The target was the L,D-peptidoglycan transpeptidase YkuD (ErfK/YbiS/YcfS/YnhG family) from Actinomycetes.

Target sequence: MVFAVAAGYGTTEVVVTECVRVGRSWKALLTAPGHVGRNGYAEAGAKREGDGKSPTGSYSLTQAFGEGDPGTRLPYRRLRASGDCWGSTVGDRRYNRYYRGACLPADEDLSQIMLDGPYRQAVVIDYNRPPDSPVVQGNGSAIFMHIGAGQTAGCVSMARPVLESVMRTLRPHDRIMMGTSQALFRR

Starting minibinder sequence: MTNEEYLEKLKEYAEKHDLEILSEFLGEEFPALIASKESEDEDEGGELFIIFQNDEHGPRAIIVSFSPDDDPDYFDFVVSVPIDLDE

Computed backbone of the complex, before any changes:
């Protein structure tokens, strides 16, 4: 289980911790700093495309991508130097999913962002996409854990060694819990 | 109070409440403590605590319970509550 917790709305620093149950107790595999969207966390259900916020909730972690598999148990896509895209154009049939070809101007050019550094390793957070939900146009797209030292447009950034450590221990049914201290709960 | 001083208060709280400290976090904006407590009931899992202090919102704990279904990676319950570092 991965947690990315901010102390409140409007802040971008989070504690990133990966914890597992071992017998009747918990173990912390990793605890490190991270950052979220430049406008902090959205209230649950309130995120929209382009709002600069990270989504609040619990999400599946079912696939990863980057420049080469660091030893993850997740399905891993090795990006090429060009032509790897993630749909972010509202109304387009490719919204919030991977595709190959010429990236639309508003879509994420995964290949170029990998060459720039941030997507040399990434894990997809399944916000507004299967398996957690069908895709809803305009509710937000392209939410990843990725490499970085600061605030994002909505992704969760962390140092590369931190992200690779998480990638090596994640299992296909693992989740991320993300939000503010006031908003994270499940009944 | 500095974030380092708050971190020490979080550790005192954990010790006072018989929590096992798993990890410490000292960020630019806030400190946090990752801790655990075993269940008193043999048939229930323990609890995971994420305890933190922020000047704007005061001290809080996120509490995560074990799944009753014996799935080591599934949890049943997450709640966030205010705490009193002096109690």
């Amino acid at each position: 289980m991965v947690f990315a917790v901010a102390a409140g709305y409007g802040t971008t620093e989070v504690v990133v911790t990966e914890c597992v149950r071992v017998g009747r107790s918990w173990k912390a595999l990793l605890t490190a700093p991270g950052h979220v969207g430049r406008n902090g966390y959205a209230e649950a259900g309130a995120k929209r495309e382009g709002d600069g916020k990270s989504p609040t909730g619990s999400y599946s972690l079912t696939q990863a991508f980057g420049e080469g598999d660091p030893g993850t148990r997740l399905p891993y896509r090795r990006l090429r130097a060009s032509g790897d895209c993630w749909g972010s154009t509202v109304g387009d049939r490719r919204y919030n999913r991977y595709y190959r070809g010429a990236c639309l101007p508003a879509d994420e050019d995964l290949s170029q962002i990998m060459l720039d550094g941030p997507y040399r390793q990434a894990v997809v957070i399944d916000y507004n996409r299967p398996p957690d939900s069908p895709v809803v146009q305009g509710n937000g797209s392209a939410i990843f854990m990725h490499i970085g030292a600061g605030q994002t447009a909505g992704c969760v950034s962390m140092a590369r060694p931190v992200l690779e450590s998480v990638m090596r221990t994640l299992r296909p049914h693992d989740r991320i819990m993300m939000g503010t201290s006031q908003a994270l709960f499940r009944r | 109070m500095t974030n380092e001083e708050y971190l020490e208060k979080l550790k005192e709280y954990a010790e006072k409440h018989d929590l096992e400290i798993l990890s410490e976090f000292l960020g630019e904006e806030f400190p946090a403590l990752i801790a655990s407590k075993e269940s008193e009931d043999e048939d229930e899992g323990g609890e995971l605590f994420i305890i933190f202090q922020n000047d704007e919102h005061g001290p809080r704990a996120i509490i995560v319970s074990f799944s009753p279904d014996d799935d080591p990676d599934y949890f049943d319950f997450v709640v966030s509550v205010p705490i009193d570092l002096d109690e």

All structures and effects on binding described here were computed, not measured.

Step 1 applied G46Q/F52L/F77Y to the starting design, the initial template. The binder's Gly46 had shared a backbone hydrogen bond with target Arg24, Phe52 had rested on target Ser181, and Phe77 had lacked a steady partner. Computed binding went down. Gln46 lay against Arg24 without the hydrogen bond, Leu52 met target Val5, and Tyr77 grazed target Arg186. Losing the backbone bond may have hurt, though no mutation was tested alone.

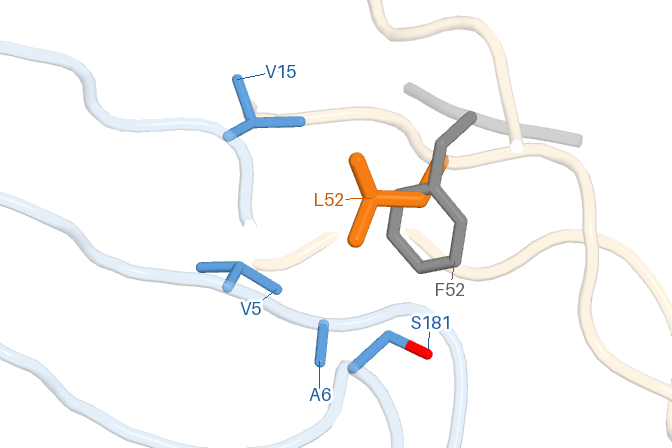
F52L near target Val5, Ala6, Val15 and Ser181, with the old side chain gray, the new one orange and target residues blue. The close-ups each come from a single predicted structure, whose polar contacts are dashed; only those that persist from model to model count as bonds in the text.

Step 2, L48R, changed a strand leucine that had nestled against target Phe3, Cys19 and Trp26. Computed binding fell sharply. No reliable complex emerged, probably because this nonpolar patch offered nothing to compensate for burying a charge.

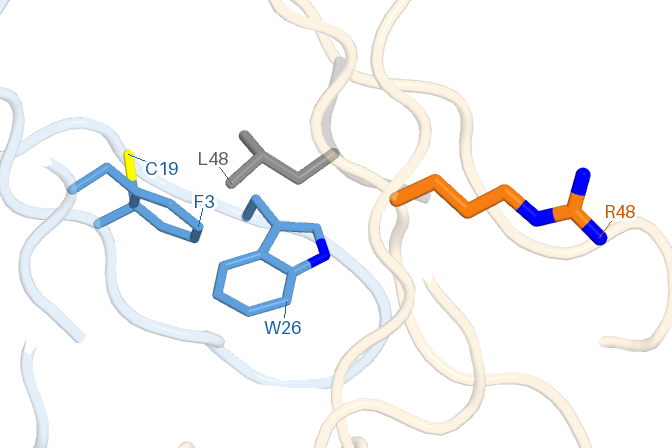
L48R laid onto the template's pose, with target Phe3, Cys19 and Trp26.

Step 3 combined F25L/S36A/E47K on the binder's strands. Phe25 had covered target Val15, Thr31, Ala32 and Pro33, while Ser36 had leaned on target Trp26 and Glu47 had brushed it. The result was a large drop in computed binding, with no dependable pose. Leucine may have covered too little of the surface under Phe25, but the other mutations could also have contributed.

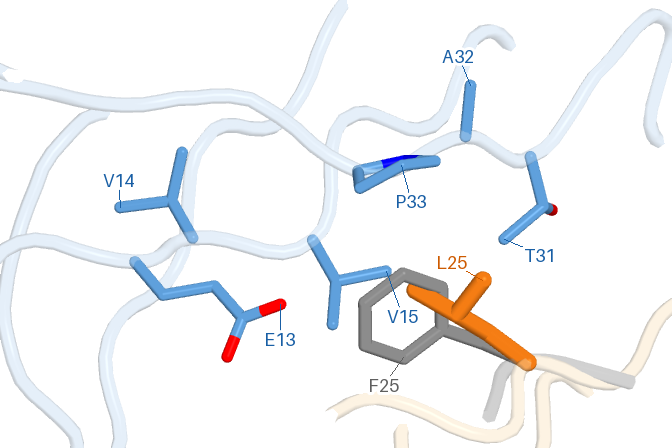
F25L with target Glu13, Val14, Val15, Thr31, Ala32 and Pro33.

In step 4, G27H replaced a loop glycine that had only skimmed target Glu13. Computed binding went far down, and the binder's placement became uncertain. So slight a contact did not explain the loss; perhaps the loop needed a backbone shape that glycine adopts most easily.

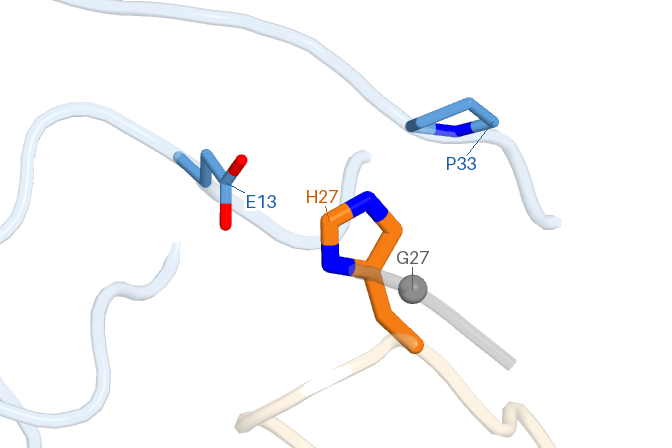
G27H beside target Glu13 and Pro33.

Step 5 introduced F25W/F66W/P72D. The binder's Phe25 had sat on the patch around target Val15, Phe66 had touched target Arg21, Arg24 and Trp26, and Pro72 had just reached Arg21. Computed binding dropped steeply, leaving no trustworthy pose. Together with step 3, this hinted that position 25 suited phenylalanine's particular shape, although neither step isolated it.

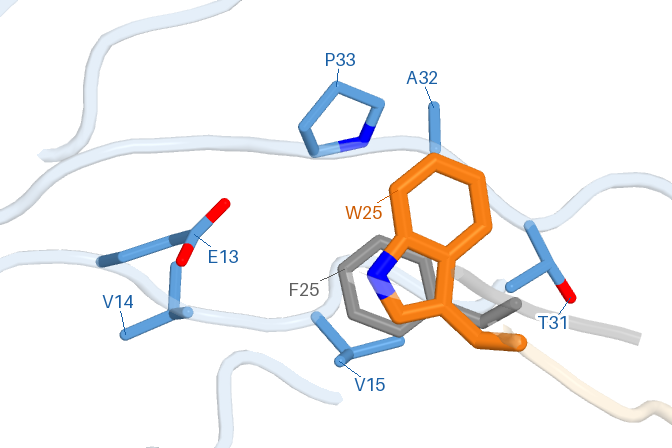
F25W with target Glu13, Val14, Val15, Thr31, Ala32 and Pro33.

Step 6 was D43P/G46A/S80T. In the binder, Asp43 had made no lasting contact, while Gly46 and Ser80 had hydrogen-bonded to the backbones of target Arg24 and Ser181, respectively. A large fall in computed binding followed, and the complex could not be modelled reliably. Adding proline and removing glycine may have distorted the loop, or threonine's extra methyl may have crowded Ser181.

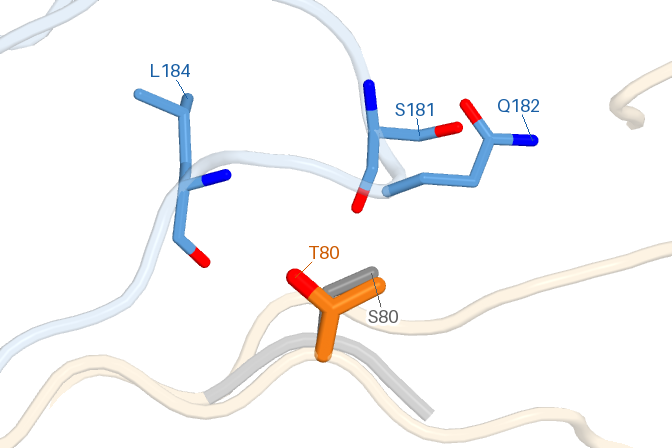
S80T laid onto the template's pose, with target Ser181, Gln182 and Leu184.

Step 7 made F75L in a binder loop, where phenylalanine had contacted target Met1. Computed binding held about level, so the template stayed. Leu75 kept Met1 and also reached target Trp26, suggesting that this contact did not require an aromatic ring.

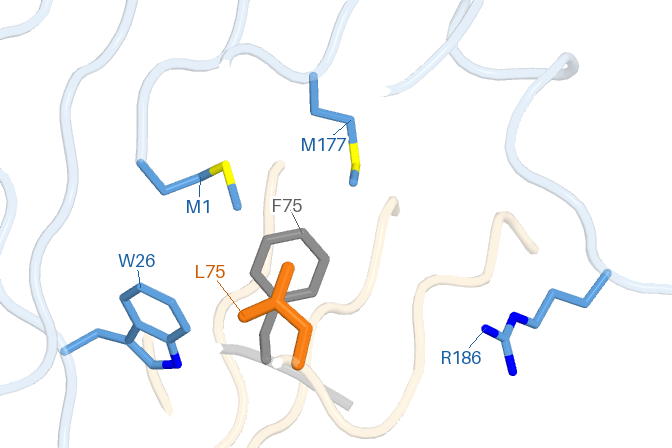
F75L with target Met1, Trp26, Met177 and Arg186.

Step 8 altered the same loop with D71E/D73N/F75S. Asp71 had formed a backbone hydrogen bond with target Arg21, and Phe75 had touched target Met1. Asp73 had made a salt bridge to target Arg171 while lying against His173 and near the like-charged Asp174. Computed binding was essentially unchanged, and the mutations were not kept. Asn73 lost its contacts and Ser75 merely grazed target Arg186, but binder Glu71 and Asp76 formed salt bridges with Arg21 and Arg186, respectively. Either gains offset losses or these loop positions contributed little.

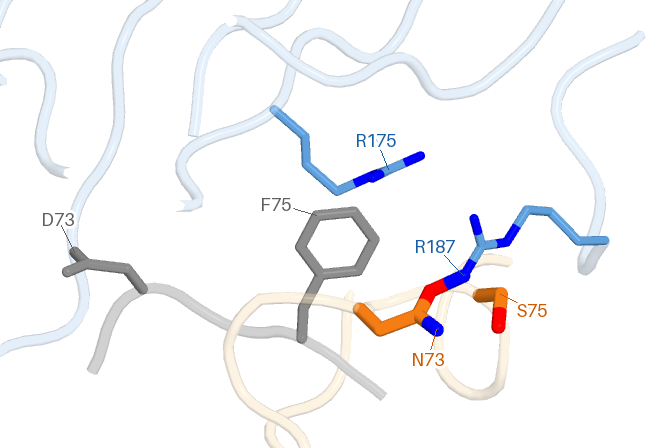
F75S and D73N with target Arg175 and Arg187, the old binder laid onto the new pose.

In step 9, E29I replaced a loop glutamate that had lain against target Glu13 and made a backbone hydrogen bond with it, despite their matching charges. Computed binding went down by a wide margin. Ile29 still touched Glu13, but the backbone hydrogen bonds from binder positions 28 and 29 vanished. Binder Phe30 also parted from Glu13, and Asn54 from target Ala7. Branched isoleucine probably shifted the loop, costing more than the relief of repulsion returned.

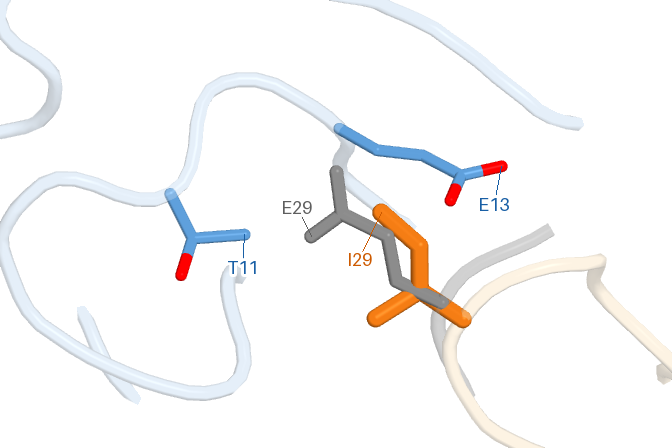
E29I beside target Thr11 and Glu13.

Step 10 tested F52E, at the strand position that had contacted target Ser181. Computed binding plunged, and no credible pose remained. The likely cause was a carboxylate shielded from water near the target's nonpolar Val5.

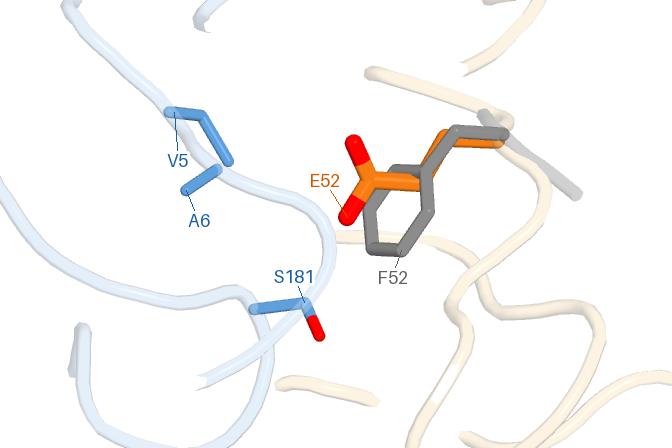
F52E laid onto the template's pose, with target Val5, Ala6 and Ser181.

Step 11, H57F, replaced a strand histidine in faint contact with target Gln182. Computed binding went up, and this variant became the template. Phe57 settled against target Gly8 and Gln182, while binder Glu38, Ser39 and Tyr74 picked up contacts with target Ser25, Arg24 and Arg187, respectively. A larger, less polar ring plausibly lay better on the backbone left exposed at Gly8.

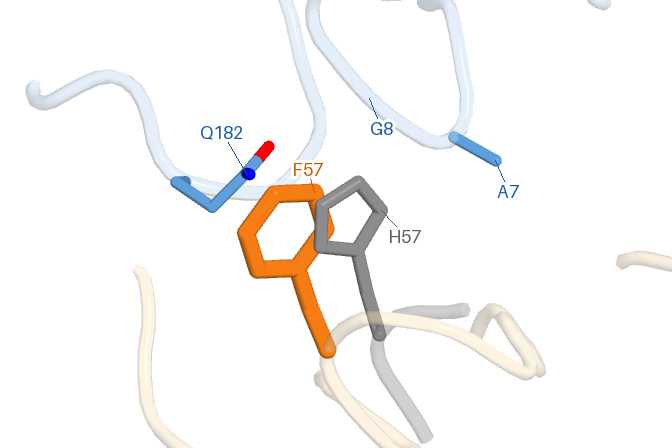
H57F with target Ala7, Gly8 and Gln182.

Step 12 added E38T/F66W/P72W to the new template. There, Glu38 had touched target Ser25, Phe66 had rested on target Arg21 and Trp26, and Pro72 had skimmed Arg21. Computed binding declined. Thr38 met target Arg24, and both new tryptophans contacted Arg21 and Trp26, with Trp66 also reaching Arg24. These contacts gave no clear reason for the loss, but extra bulk had evidently not guaranteed a better fit.

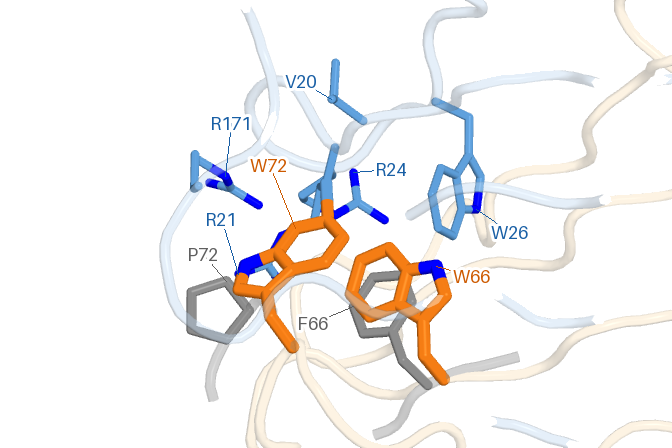
F66W and P72W with target Val20, Arg21, Arg24, Trp26 and Arg171.

In step 13, D73G removed an aspartate that, in this template, had simply sat near the like-charged target Asp174. Computed binding hardly moved, and the template was retained. Gly73 brushed target Met1 and Arg175, while binder Glu38 left target Ser25. As in step 8, the charge at position 73 seemed to matter little.

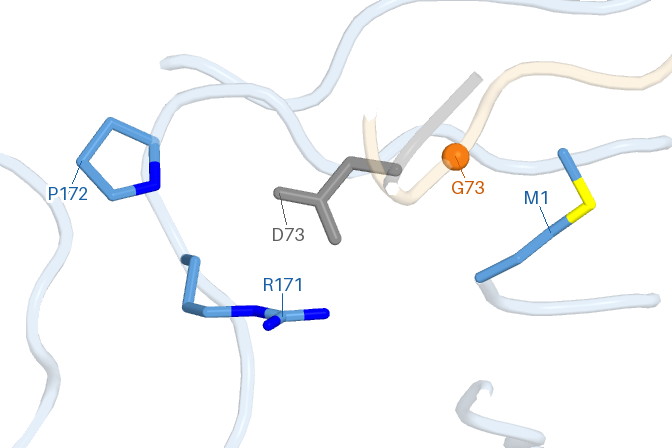
D73G with target Met1, Arg171 and Pro172.

Step 14 brought together F52L/Y74L/V79S. The template's Phe52 had touched target Val5, Ala7, Val15 and Ser181, its Tyr74 had leaned on target Arg187, and its Val79 had grazed target Leu184. Computed binding rose, and all three mutations joined H57F in the template. Leu52 kept only Val5, Leu74 had no steady partner, and Ser79 still grazed Leu184. Elsewhere, binder Phe30 reached target Ala6, Ser36 hydrogen-bonded to target Ser25, and Glu38 formed a salt bridge with target Arg24, although Phe57 left target Gln182. Smaller side chains may have let the binder reseat itself. F52L had also been part of the decline in step 1, so it could not take the credit alone.

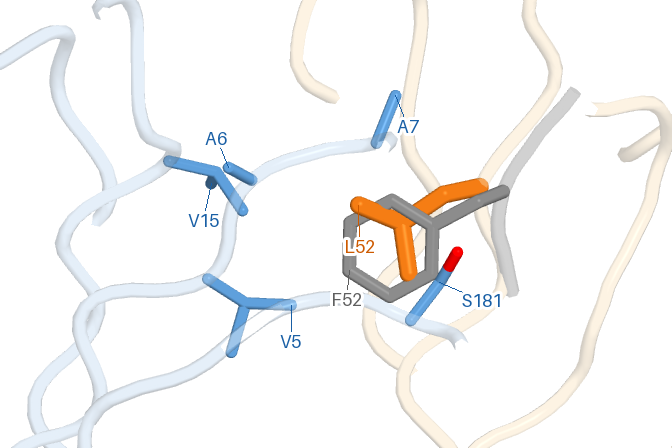
F52L with target Val5, Ala6, Ala7, Val15 and Ser181.

Step 15, L52N, exchanged the leucine resting on target Val5 for a polar residue of similar size. Computed binding fell a long way, with no convincing pose. Alongside F52E, this suggested that the site required a nonpolar side chain and rejected even a neutral amide.

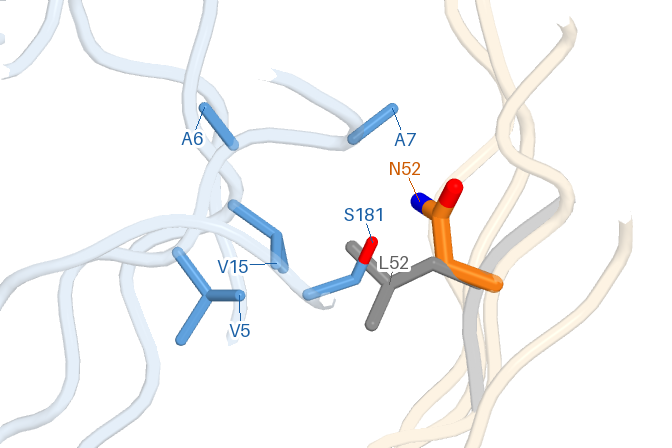
L52N laid onto the template's pose, with target Val5, Ala6, Ala7, Val15 and Ser181.

Step 16 was L22F/F25M/E38L. The binder's Leu22 had contacted target Trp26 and Lys27, Phe25 had covered the patch around target Val15, and Glu38 had paired with target Arg24. Computed binding went down heavily, and the binding mode was left unresolved. Leucine could not preserve the salt bridge, and methionine lacked phenylalanine's flat ring, but neither loss could be separated from possible crowding at position 22.

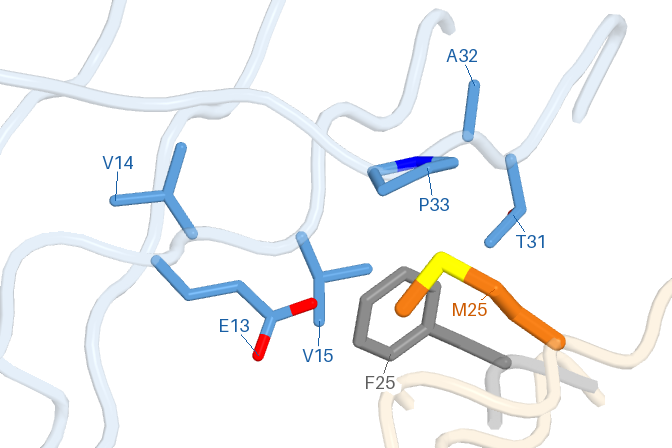
F25M with target Glu13, Val14, Val15, Thr31, Ala32 and Pro33.

The best design came from step 14 and carried F52L/H57F/Y74L/V79S, with computed binding far above that of the start.

Final sequence: MTNEEYLEKLKEYAEKHDLEILSEFLGEEFPALIASKESEDEDEGGELFIILQNDEFGPRAIIVSFSPDDDPDLFDFVSSVPIDLDE

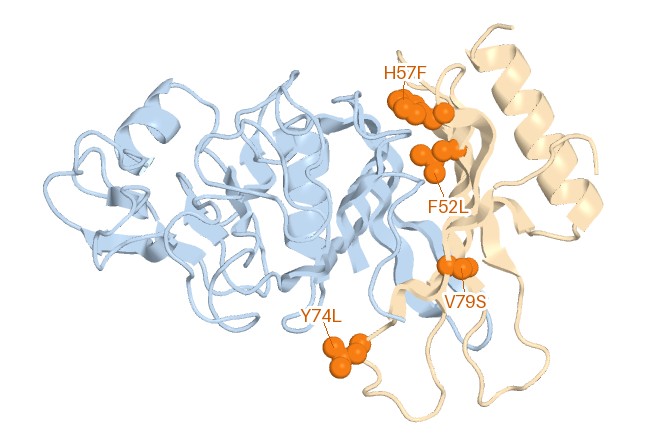
The final complex, with the target pale blue, the binder pale orange and side chains that differ from the start as orange spheres.

Overall, the predictions favored a nonpolar binder face over the target's strands: Leu48 on target Phe3, Cys19 and Trp26, leucine or phenylalanine at 52 by target Val5, and Phe57 on target Ala7 and Gly8. They also appeared to favor Phe25 over target Val15 and Gly46 bonded to the backbone of target Arg24, though these were only mutated in combinations. The binder loop beside target Glu13 fared best with Gly27 and Glu29 and its backbone hydrogen bonds intact, whereas positions 73 and 75 tolerated change. The predictions argued against arginine at 48, charged or polar residues at 52 and, less certainly, tryptophan at 66.